Q: The target is a phage protein, and the site mixes acidic side chains with exposed aromatic and aliphatic ones. A binder has to cover the greasy parts without stranding charges away from water. How does an antibody Fv manage both?

Target sequence: MKKNYRTAYNQLKKLGVTVYEDDDGFRISGEDNYPEVWADYYCEFGGTVLDDFGVNHKINDILEKQGLFAEWENTGVLGVAEL

Starting Fv: VH: QVQLQESGPGLVKPSETLSLTCTVSGGSSDISYKIWGWIRQPPGKGLEWIGSILQGEITYYNPSLKSRVTISVDTSKNQFSLKMNSMTAADTAVYYCARLHKMYSSSGSGGLNLLAAYWGQGTLVTVSS VL: QSALTQPPSVSGAPGQRVAISCTGSSANIGAGNYVHWYQQLPRTAPKLLIYGDDKRASGVPDRFSGSQSGTSASLVITGLQPEDEADYFCQSYDSSLNAQVFGTGTKVTVL

The predicted pose of the binder on its target:
């Protein structure tokens, strides 16, 4: 996993975000939204802590500082990519 | 690598509706989970954002165009589309489809900042009688 | 009137440094909204060059760099090459217009 992905992964894990390593990076759970609402595709919880895509602003901030983006792969899995 | 291709008529009569389609290939997942957009460029001029569609349903349109614009997704064909009503000569432009990504600043007071990561090659649409 | 203003053209000899300004306002760049830059080679579609103010897209040479300060942004090309001759556009979000906005565009000419 590249340095920028590792940095973001570690910061998210430290916050208590459920993250899963894979060969090239990691994914974020879109289903583990208790007690903190982190990623909710349907925007059912969280009020103003989520952006219009169902992603917590803290996640967006951590990823964007590393040049990374959150992107849904399905309703339960939030992917992480770079450009 | 994601590839985008615009298709549709190159000529539209004034007052009629433009209908363009973007075919997406080379991607690994359902296009309804991604962010797609349309951008245009009048010949010899700058770029103008038309609108975007996210998660297959949520649309954000340029307010100057929103009364005339509809963007939609057809997941069964890996396509998304632009309809623009009431075309005039001022709408003559190269039309690009794009795959977008979002960015927010933690201190930002605005809304959704979108960047166009991948662009189609563009299609010229001329509005002429 | 465009929300983001760029000089119409800049020029430089091969190996020189050129800078392209992108002047915005408190409603866009000054609100903390990121700036992205696109390169458009003649008769081609634009291509993402710089995103998030200062991040180079994949495959972009390190002679391209971006920065932001106050209500403005800048794209700098060092070691100018003939293939850098293109149009360059900045882009951000404008809160007062509720729209993604592009700069007016800058033609870079390599002498």

A: All structures and binding effects here are inferred by computation, not observed. Binder residues carry H: or L: for the heavy or light chain and are numbered sequentially along each, while target residues have no prefix.

In the starting model, H:K34 and H:R99 form salt bridges with E71, and H:K102 forms one with D51. Heavy-chain residues gather around F53 and along W72 to T75, and both chains cover F69 and L83. Each mutant is compared with the parent sequence, meaning the best design so far.

Q: What does H:L115G, in CDR-H3, do?

A: The modelled interface deteriorates sharply. In the parent sequence, H:L115 lies against F69 and L83, whereas the mutant cannot be placed on the target with confidence. Glycine removes the hydrophobic side chain and loosens the backbone, and either could matter.

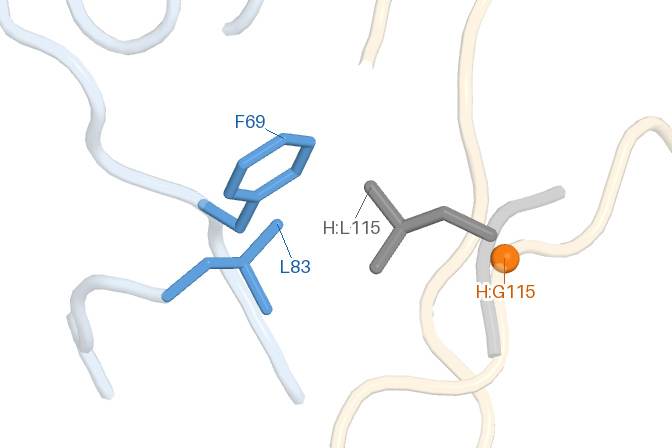
H:L115G beside F69 and L83, with the old side chain gray, the new one orange and target residues blue. The close-ups each come from a single predicted structure, whose polar contacts are dashed; the description keeps to bonds found in a majority of the models.

Q: And L:Y51T, in the light-chain framework?

A: It is predicted to be strongly deleterious. L:Y51 hydrogen-bonds to the G67 backbone and rests against G67, F69 and L83. No reliable binding geometry emerges with threonine, which has a hydroxyl but probably lacks the reach to replace the ring. Framework residues can be part of an interface too.

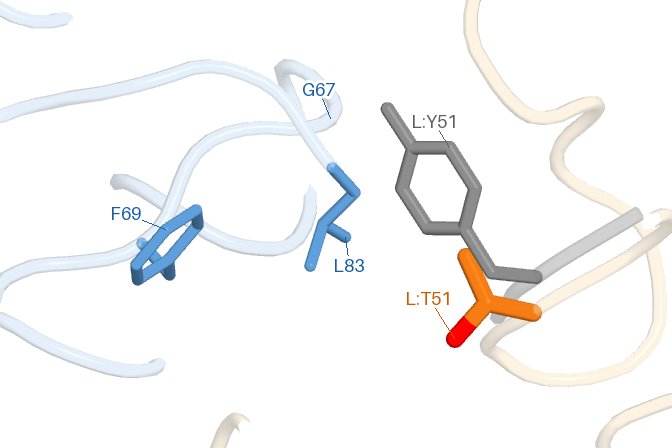
L:Y51T with target residues G67, F69 and L83.

Q: How about H:Y33G + H:S105R, in CDR-H1 and CDR-H3?

A: The pair ranks far worse. H:Y33 spreads across Y41, W72, E73, N74 and T75, while H:S105 has no consistent partner. The mutant's placement is uncertain. Losing the broad ring is a plausible cause, but the two substitutions are not separated.

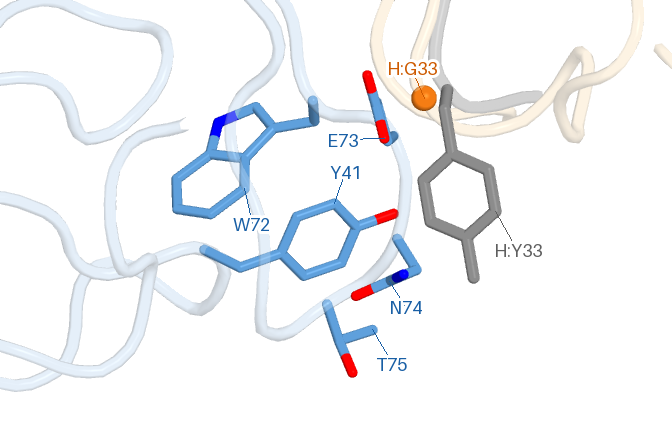
H:Y33G with Y41 and the stretch from W72 to T75.

Q: What about H:L54F, in CDR-H2?

A: It is predicted to boost binding. Leucine and phenylalanine both contact F53, so the partner is unchanged, but an aromatic ring may fit against another ring more fully. H:L54F joins the parent sequence.

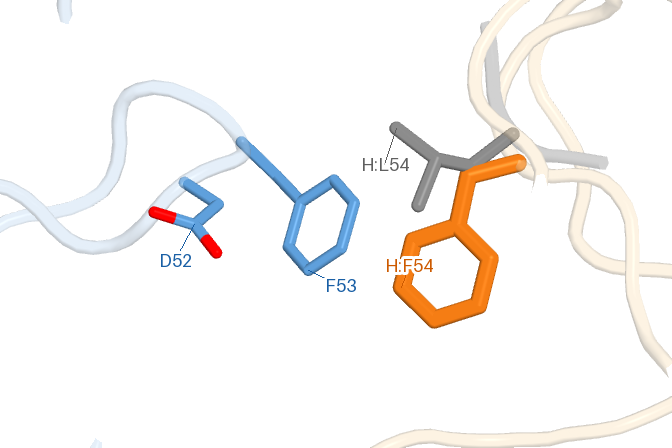
H:L54F near D52 and F53.

Q: What comes of H:F54L + H:S106L?

A: The predicted effect is negative. H:L54 still meets F53. H:S106 only grazes D61, whereas leucine there lies against D61 and K65, and H:Y104 gains a hydrogen bond to the D52 backbone. These additions do not produce a net gain. Giving up the favored phenylalanine may explain the decline, though the share of H:S106L is unknown. The parent sequence keeps H:F54.

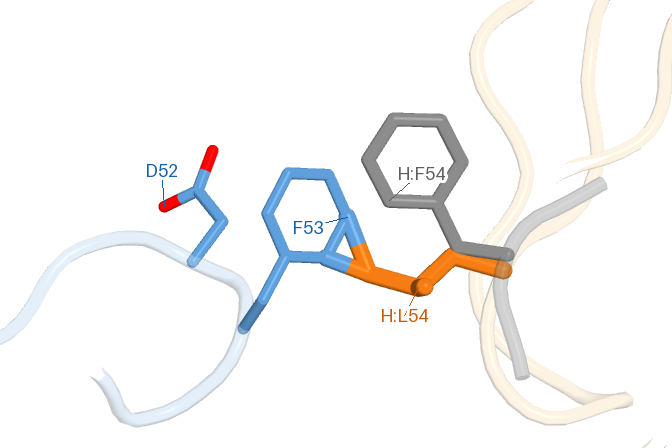
H:F54L near D52 and F53.

Q: How does H:L115N fare?

A: It ranks much worse. The leucine contacts F69 in the current parent sequence, and the asparagine mutant has no dependable docking arrangement. Asparagine is close to leucine in size but polar. Together with the glycine result, this suggests a need for nonpolar bulk here.

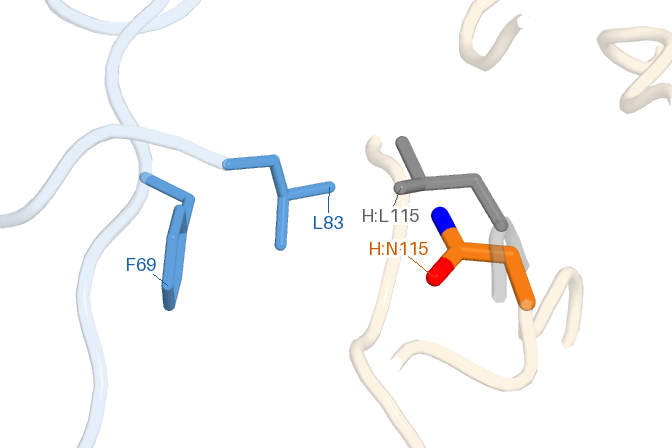
H:L115N beside F69 and L83.

Q: What happens with H:Y33H?

A: The modelled interface deteriorates. Histidine keeps tyrosine's contacts with Y41, W72, E73 and N74 and adds a hydrogen bond to Y41. Elsewhere, H:F54 reaches W72, H:Y104 reaches H57 and L:L48 reaches L83, but the H:K34 salt bridge to E71 disappears. The smaller, more polar ring may cover this surface less well despite the new contacts.

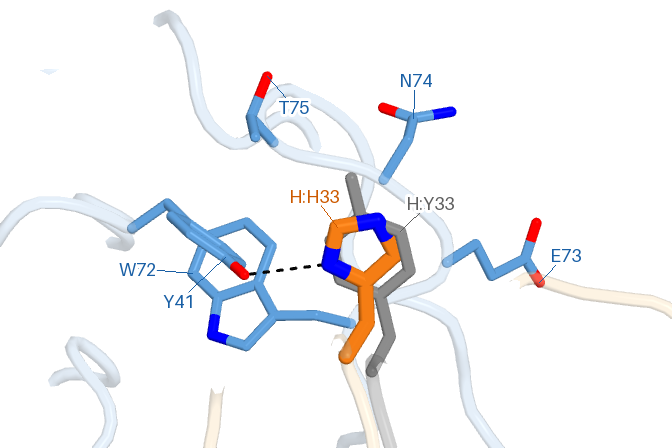
H:Y33H with Y41 and W72 through T75.

Q: And L:S58R, in CDR-L2?

A: It is predicted to be neutral. Serine only brushes L83 in the parent sequence, while arginine makes a backbone-to-backbone hydrogen bond with it. That bond needs no particular side chain, and serine makes it in the starting model. The added charge finds no partner, and the substitution is not kept.

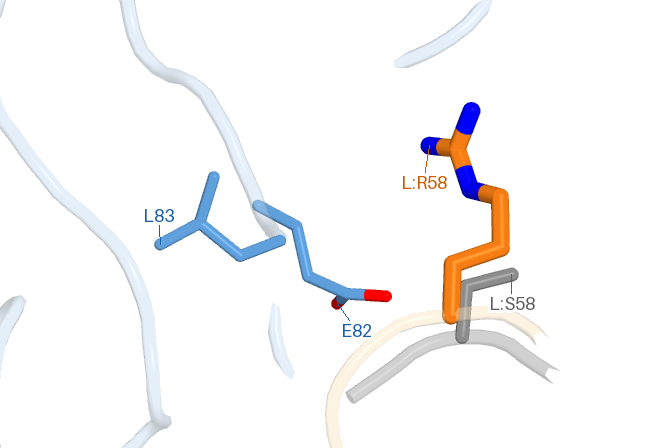
L:S58R near E82 and L83.

Q: What about its neighbor, L:A57P?

A: The predicted effect is positive. Alanine hardly reaches L83, but proline sits against it. H:Y118 also comes into contact with L83, and H:Y104 gains a hydrogen bond to D51. Proline offers more nonpolar surface and restricts the backbone, and both may help seat L83. L:A57P is carried forward alongside H:L54F.

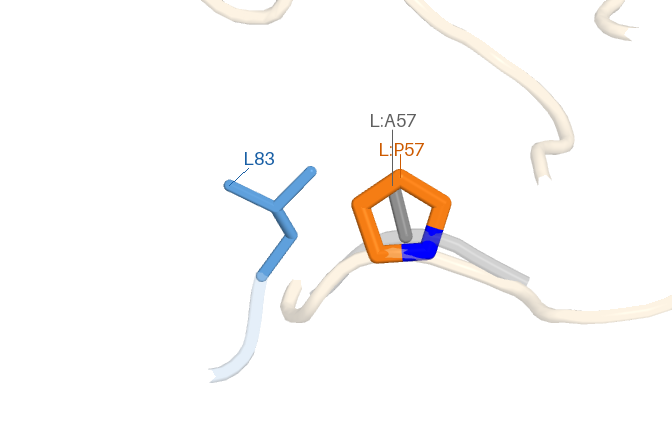
L:A57P beside L83.

Q: What does H:Y104R do in CDR-H3?

A: It is predicted to diminish binding greatly. Tyrosine hydrogen-bonds to D51 and lies against D51 and N60. Arginine gives up those contacts and instead touches and hydrogen-bonds to H57, although the backbone hydrogen bond to E64 survives. A positive charge might seem suited to such acidic surroundings, but it forms no salt bridge here and apparently cannot replace the tyrosine's fit.

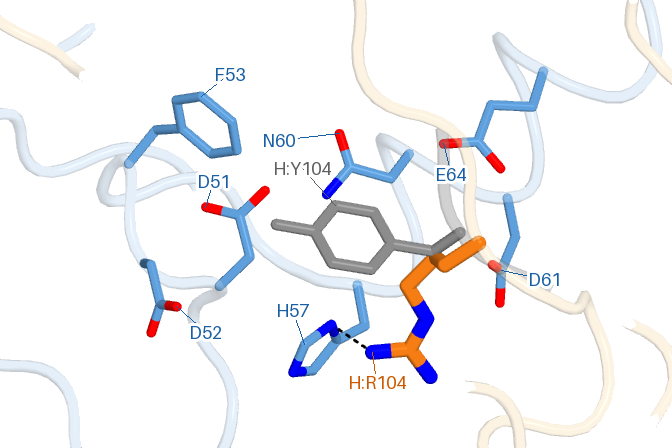
H:Y104R among D51, D52, F53, H57, N60, D61 and E64.

Q: How does L:Y51D compare?

A: The modelled interface deteriorates severely. The tyrosine bonds to the G67 backbone and covers F69 and L83, and with aspartate the complex has no trustworthy arrangement. Like threonine, aspartate is short and has no ring. It also brings a negative charge to a hydrophobic patch on an acidic target, which probably adds to the cost.

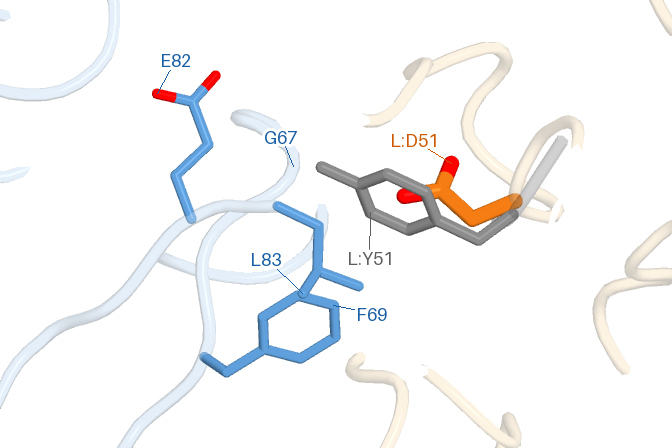
L:Y51D laid onto the earlier design's pose, with G67, F69, E82 and L83.

Q: And H:F54I?

A: This mutant ranks worse. Isoleucine still touches F53, but H:Y60 loses its contact with that ring, and H:K34 loses its hydrogen bond to the W72 backbone. Both leucine and isoleucine trail phenylalanine, suggesting that a flat aromatic shape matters beyond hydrophobicity alone.

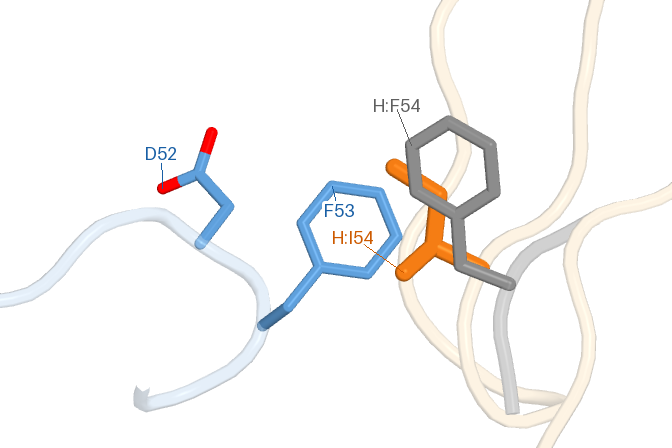
H:F54I near D52 and F53.

Q: What is the effect of H:Y104F?

A: It is predicted to be deleterious. Without the hydroxyl, the residue loses its hydrogen bond to D51 and its contact with D51 and N60, keeping only a glancing touch on E64. A new hydrogen bond from L:Y34 to E64 does not make up the difference. The hydroxyl seems to anchor the ring, so with the arginine result, this position appears to want both ring and donor.

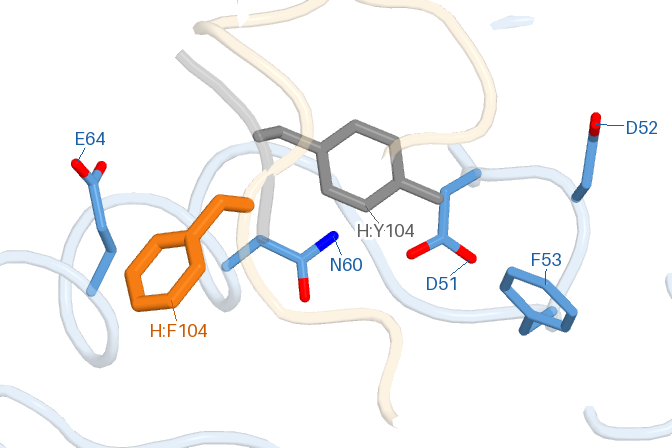
H:Y104F among D51, D52, F53, N60 and E64.

Q: What about H:H101F + H:S106R, both in CDR-H3?

A: Together they are predicted to be beneficial. H:H101 contacts F69, E71 and L83, and phenylalanine keeps just the hydrophobic partners, F69 and L83. H:S106 skims D61, while arginine there makes a backbone hydrogen bond to K65. The gain comes even though H:K34 loses both its salt bridge to E71 and its hydrogen bond to W72.

A nonpolar ring plausibly suits F69 and L83, but neither substitution is assessed alone, so the credit belongs to the pair. Both enter the parent sequence.

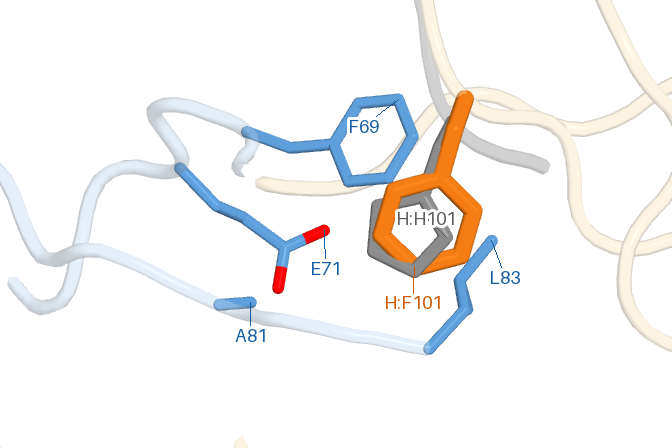
H:H101F with F69, E71, A81 and L83.

Q: How does H:F101R + H:Y104R turn out?

A: The predicted effect is strongly negative. The substitutions remove the ring against F69 and L83 and the tyrosine against D51 and N60, and the mutant's position on the target is unresolved. H:Y104R is already very costly by itself in an earlier parent sequence. A charge beside F69 may hurt as well, but this pair cannot show that.

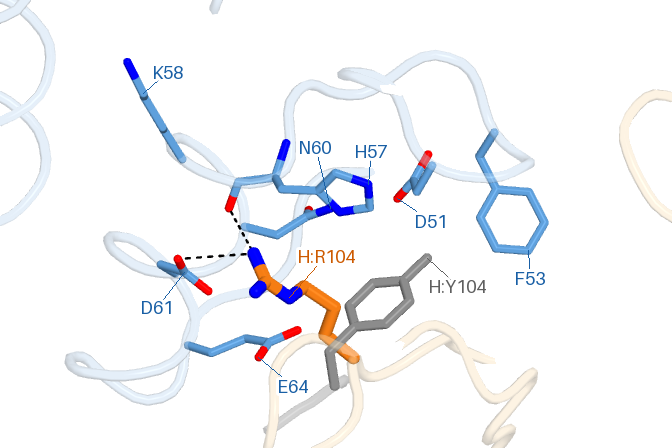
H:Y104R among D51, F53, H57, K58, N60, D61 and E64.

Q: And H:Y33N?

A: It is predicted to diminish binding. Asparagine hydrogen-bonds to Y41 but gives up tyrosine's packing against Y41, W72, E73 and N74. As with histidine, a bond to Y41 seems a poor exchange for the larger ring.

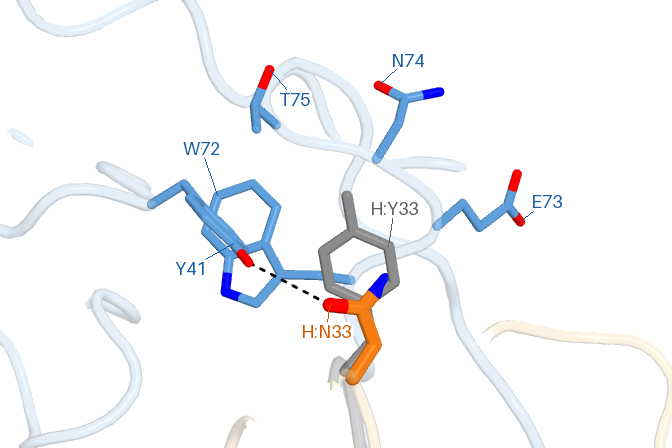
H:Y33N with Y41 and W72 through T75.

Q: What does H:Q55G + H:M103P do, in CDR-H2 and CDR-H3?

A: The modelled interface deteriorates drastically. H:Q55 touches and hydrogen-bonds to Y41, and H:M103 lies against E64 and F69. The mutant yields no credible bound structure. Glycine strips away one side chain, while proline shortens the other and may distort its loop, so either or both could be responsible.

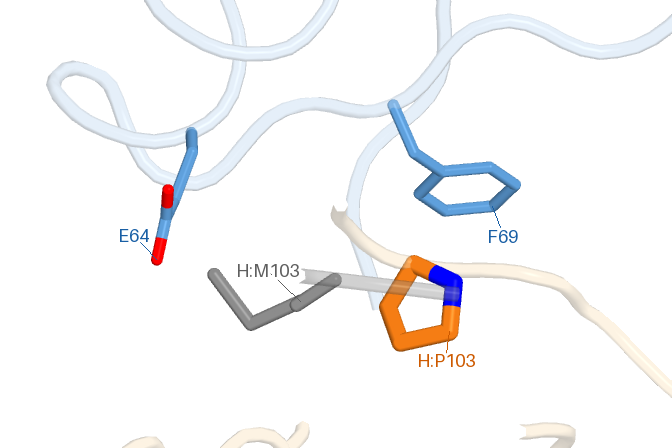
H:M103P beside E64 and F69.

Q: What about L:P57S?

A: It ranks far worse. Proline rests on L83, whereas serine makes no lasting target contact. H:A117 also loses L83, H:I35 loses F53 and H:Q55 loses its packing on Y41. New contacts from H:I58 to F53 and H:L115 to L83 do not compensate. Both alanine and serine trail proline, consistent with a role for its rigid, nonpolar ring.

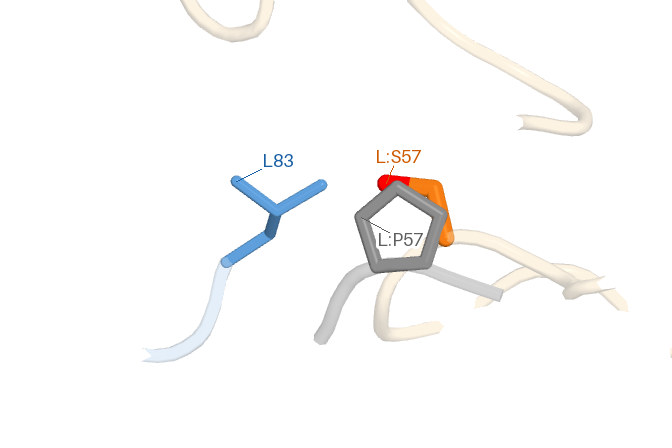
L:P57S beside L83.

Q: Which design comes out best overall?

A: The one carrying H:L54F + H:H101F + H:S106R + L:A57P. It ranks far better than the start and has a confidently predicted interface, though whether it really binds is unknown.

Final Fv: VH: QVQLQESGPGLVKPSETLSLTCTVSGGSSDISYKIWGWIRQPPGKGLEWIGSIFQGEITYYNPSLKSRVTISVDTSKNQFSLKMNSMTAADTAVYYCARLFKMYSRSGSGGLNLLAAYWGQGTLVTVSS VL: QSALTQPPSVSGAPGQRVAISCTGSSANIGAGNYVHWYQQLPRTAPKLLIYGDDKRPSGVPDRFSGSQSGTSASLVITGLQPEDEADYFCQSYDSSLNAQVFGTGTKVTVL

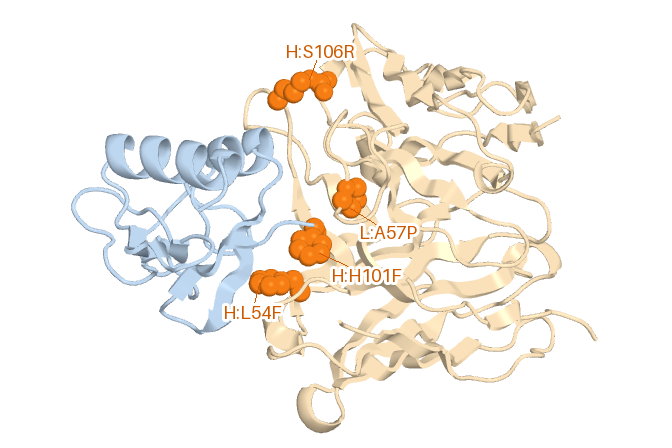
The final complex, with the target pale blue, the binder pale orange and side chains that differ from the start as orange spheres.

Q: What does this target want from a binder?

A: The predictions favor nonpolar cover for its exposed hydrophobic residues. Around F69 and L83, that means leucine at H:115, proline at L:57 and tyrosine at L:51, which also bonds to the G67 backbone. Phenylalanine at H:101 is favored in combination with arginine at H:106. F53 prefers an aromatic partner at H:54, and the surface from Y41 across W72 to N74 prefers tyrosine at H:33.

On the acidic side, the models favor tyrosine at H:104, with its hydroxyl available to D51. The salt bridges from H:R99 to E71 and H:K102 to D51 are present in both the starting and final designs, though no mutant tests them.

The predictions argue against small or polar replacements at the hydrophobic contacts, and against trading a well-fitted ring for a hydrogen bond. They also caution against adding arginine simply because the target is acidic, since it brings no gain at L:58 and a large loss at H:104.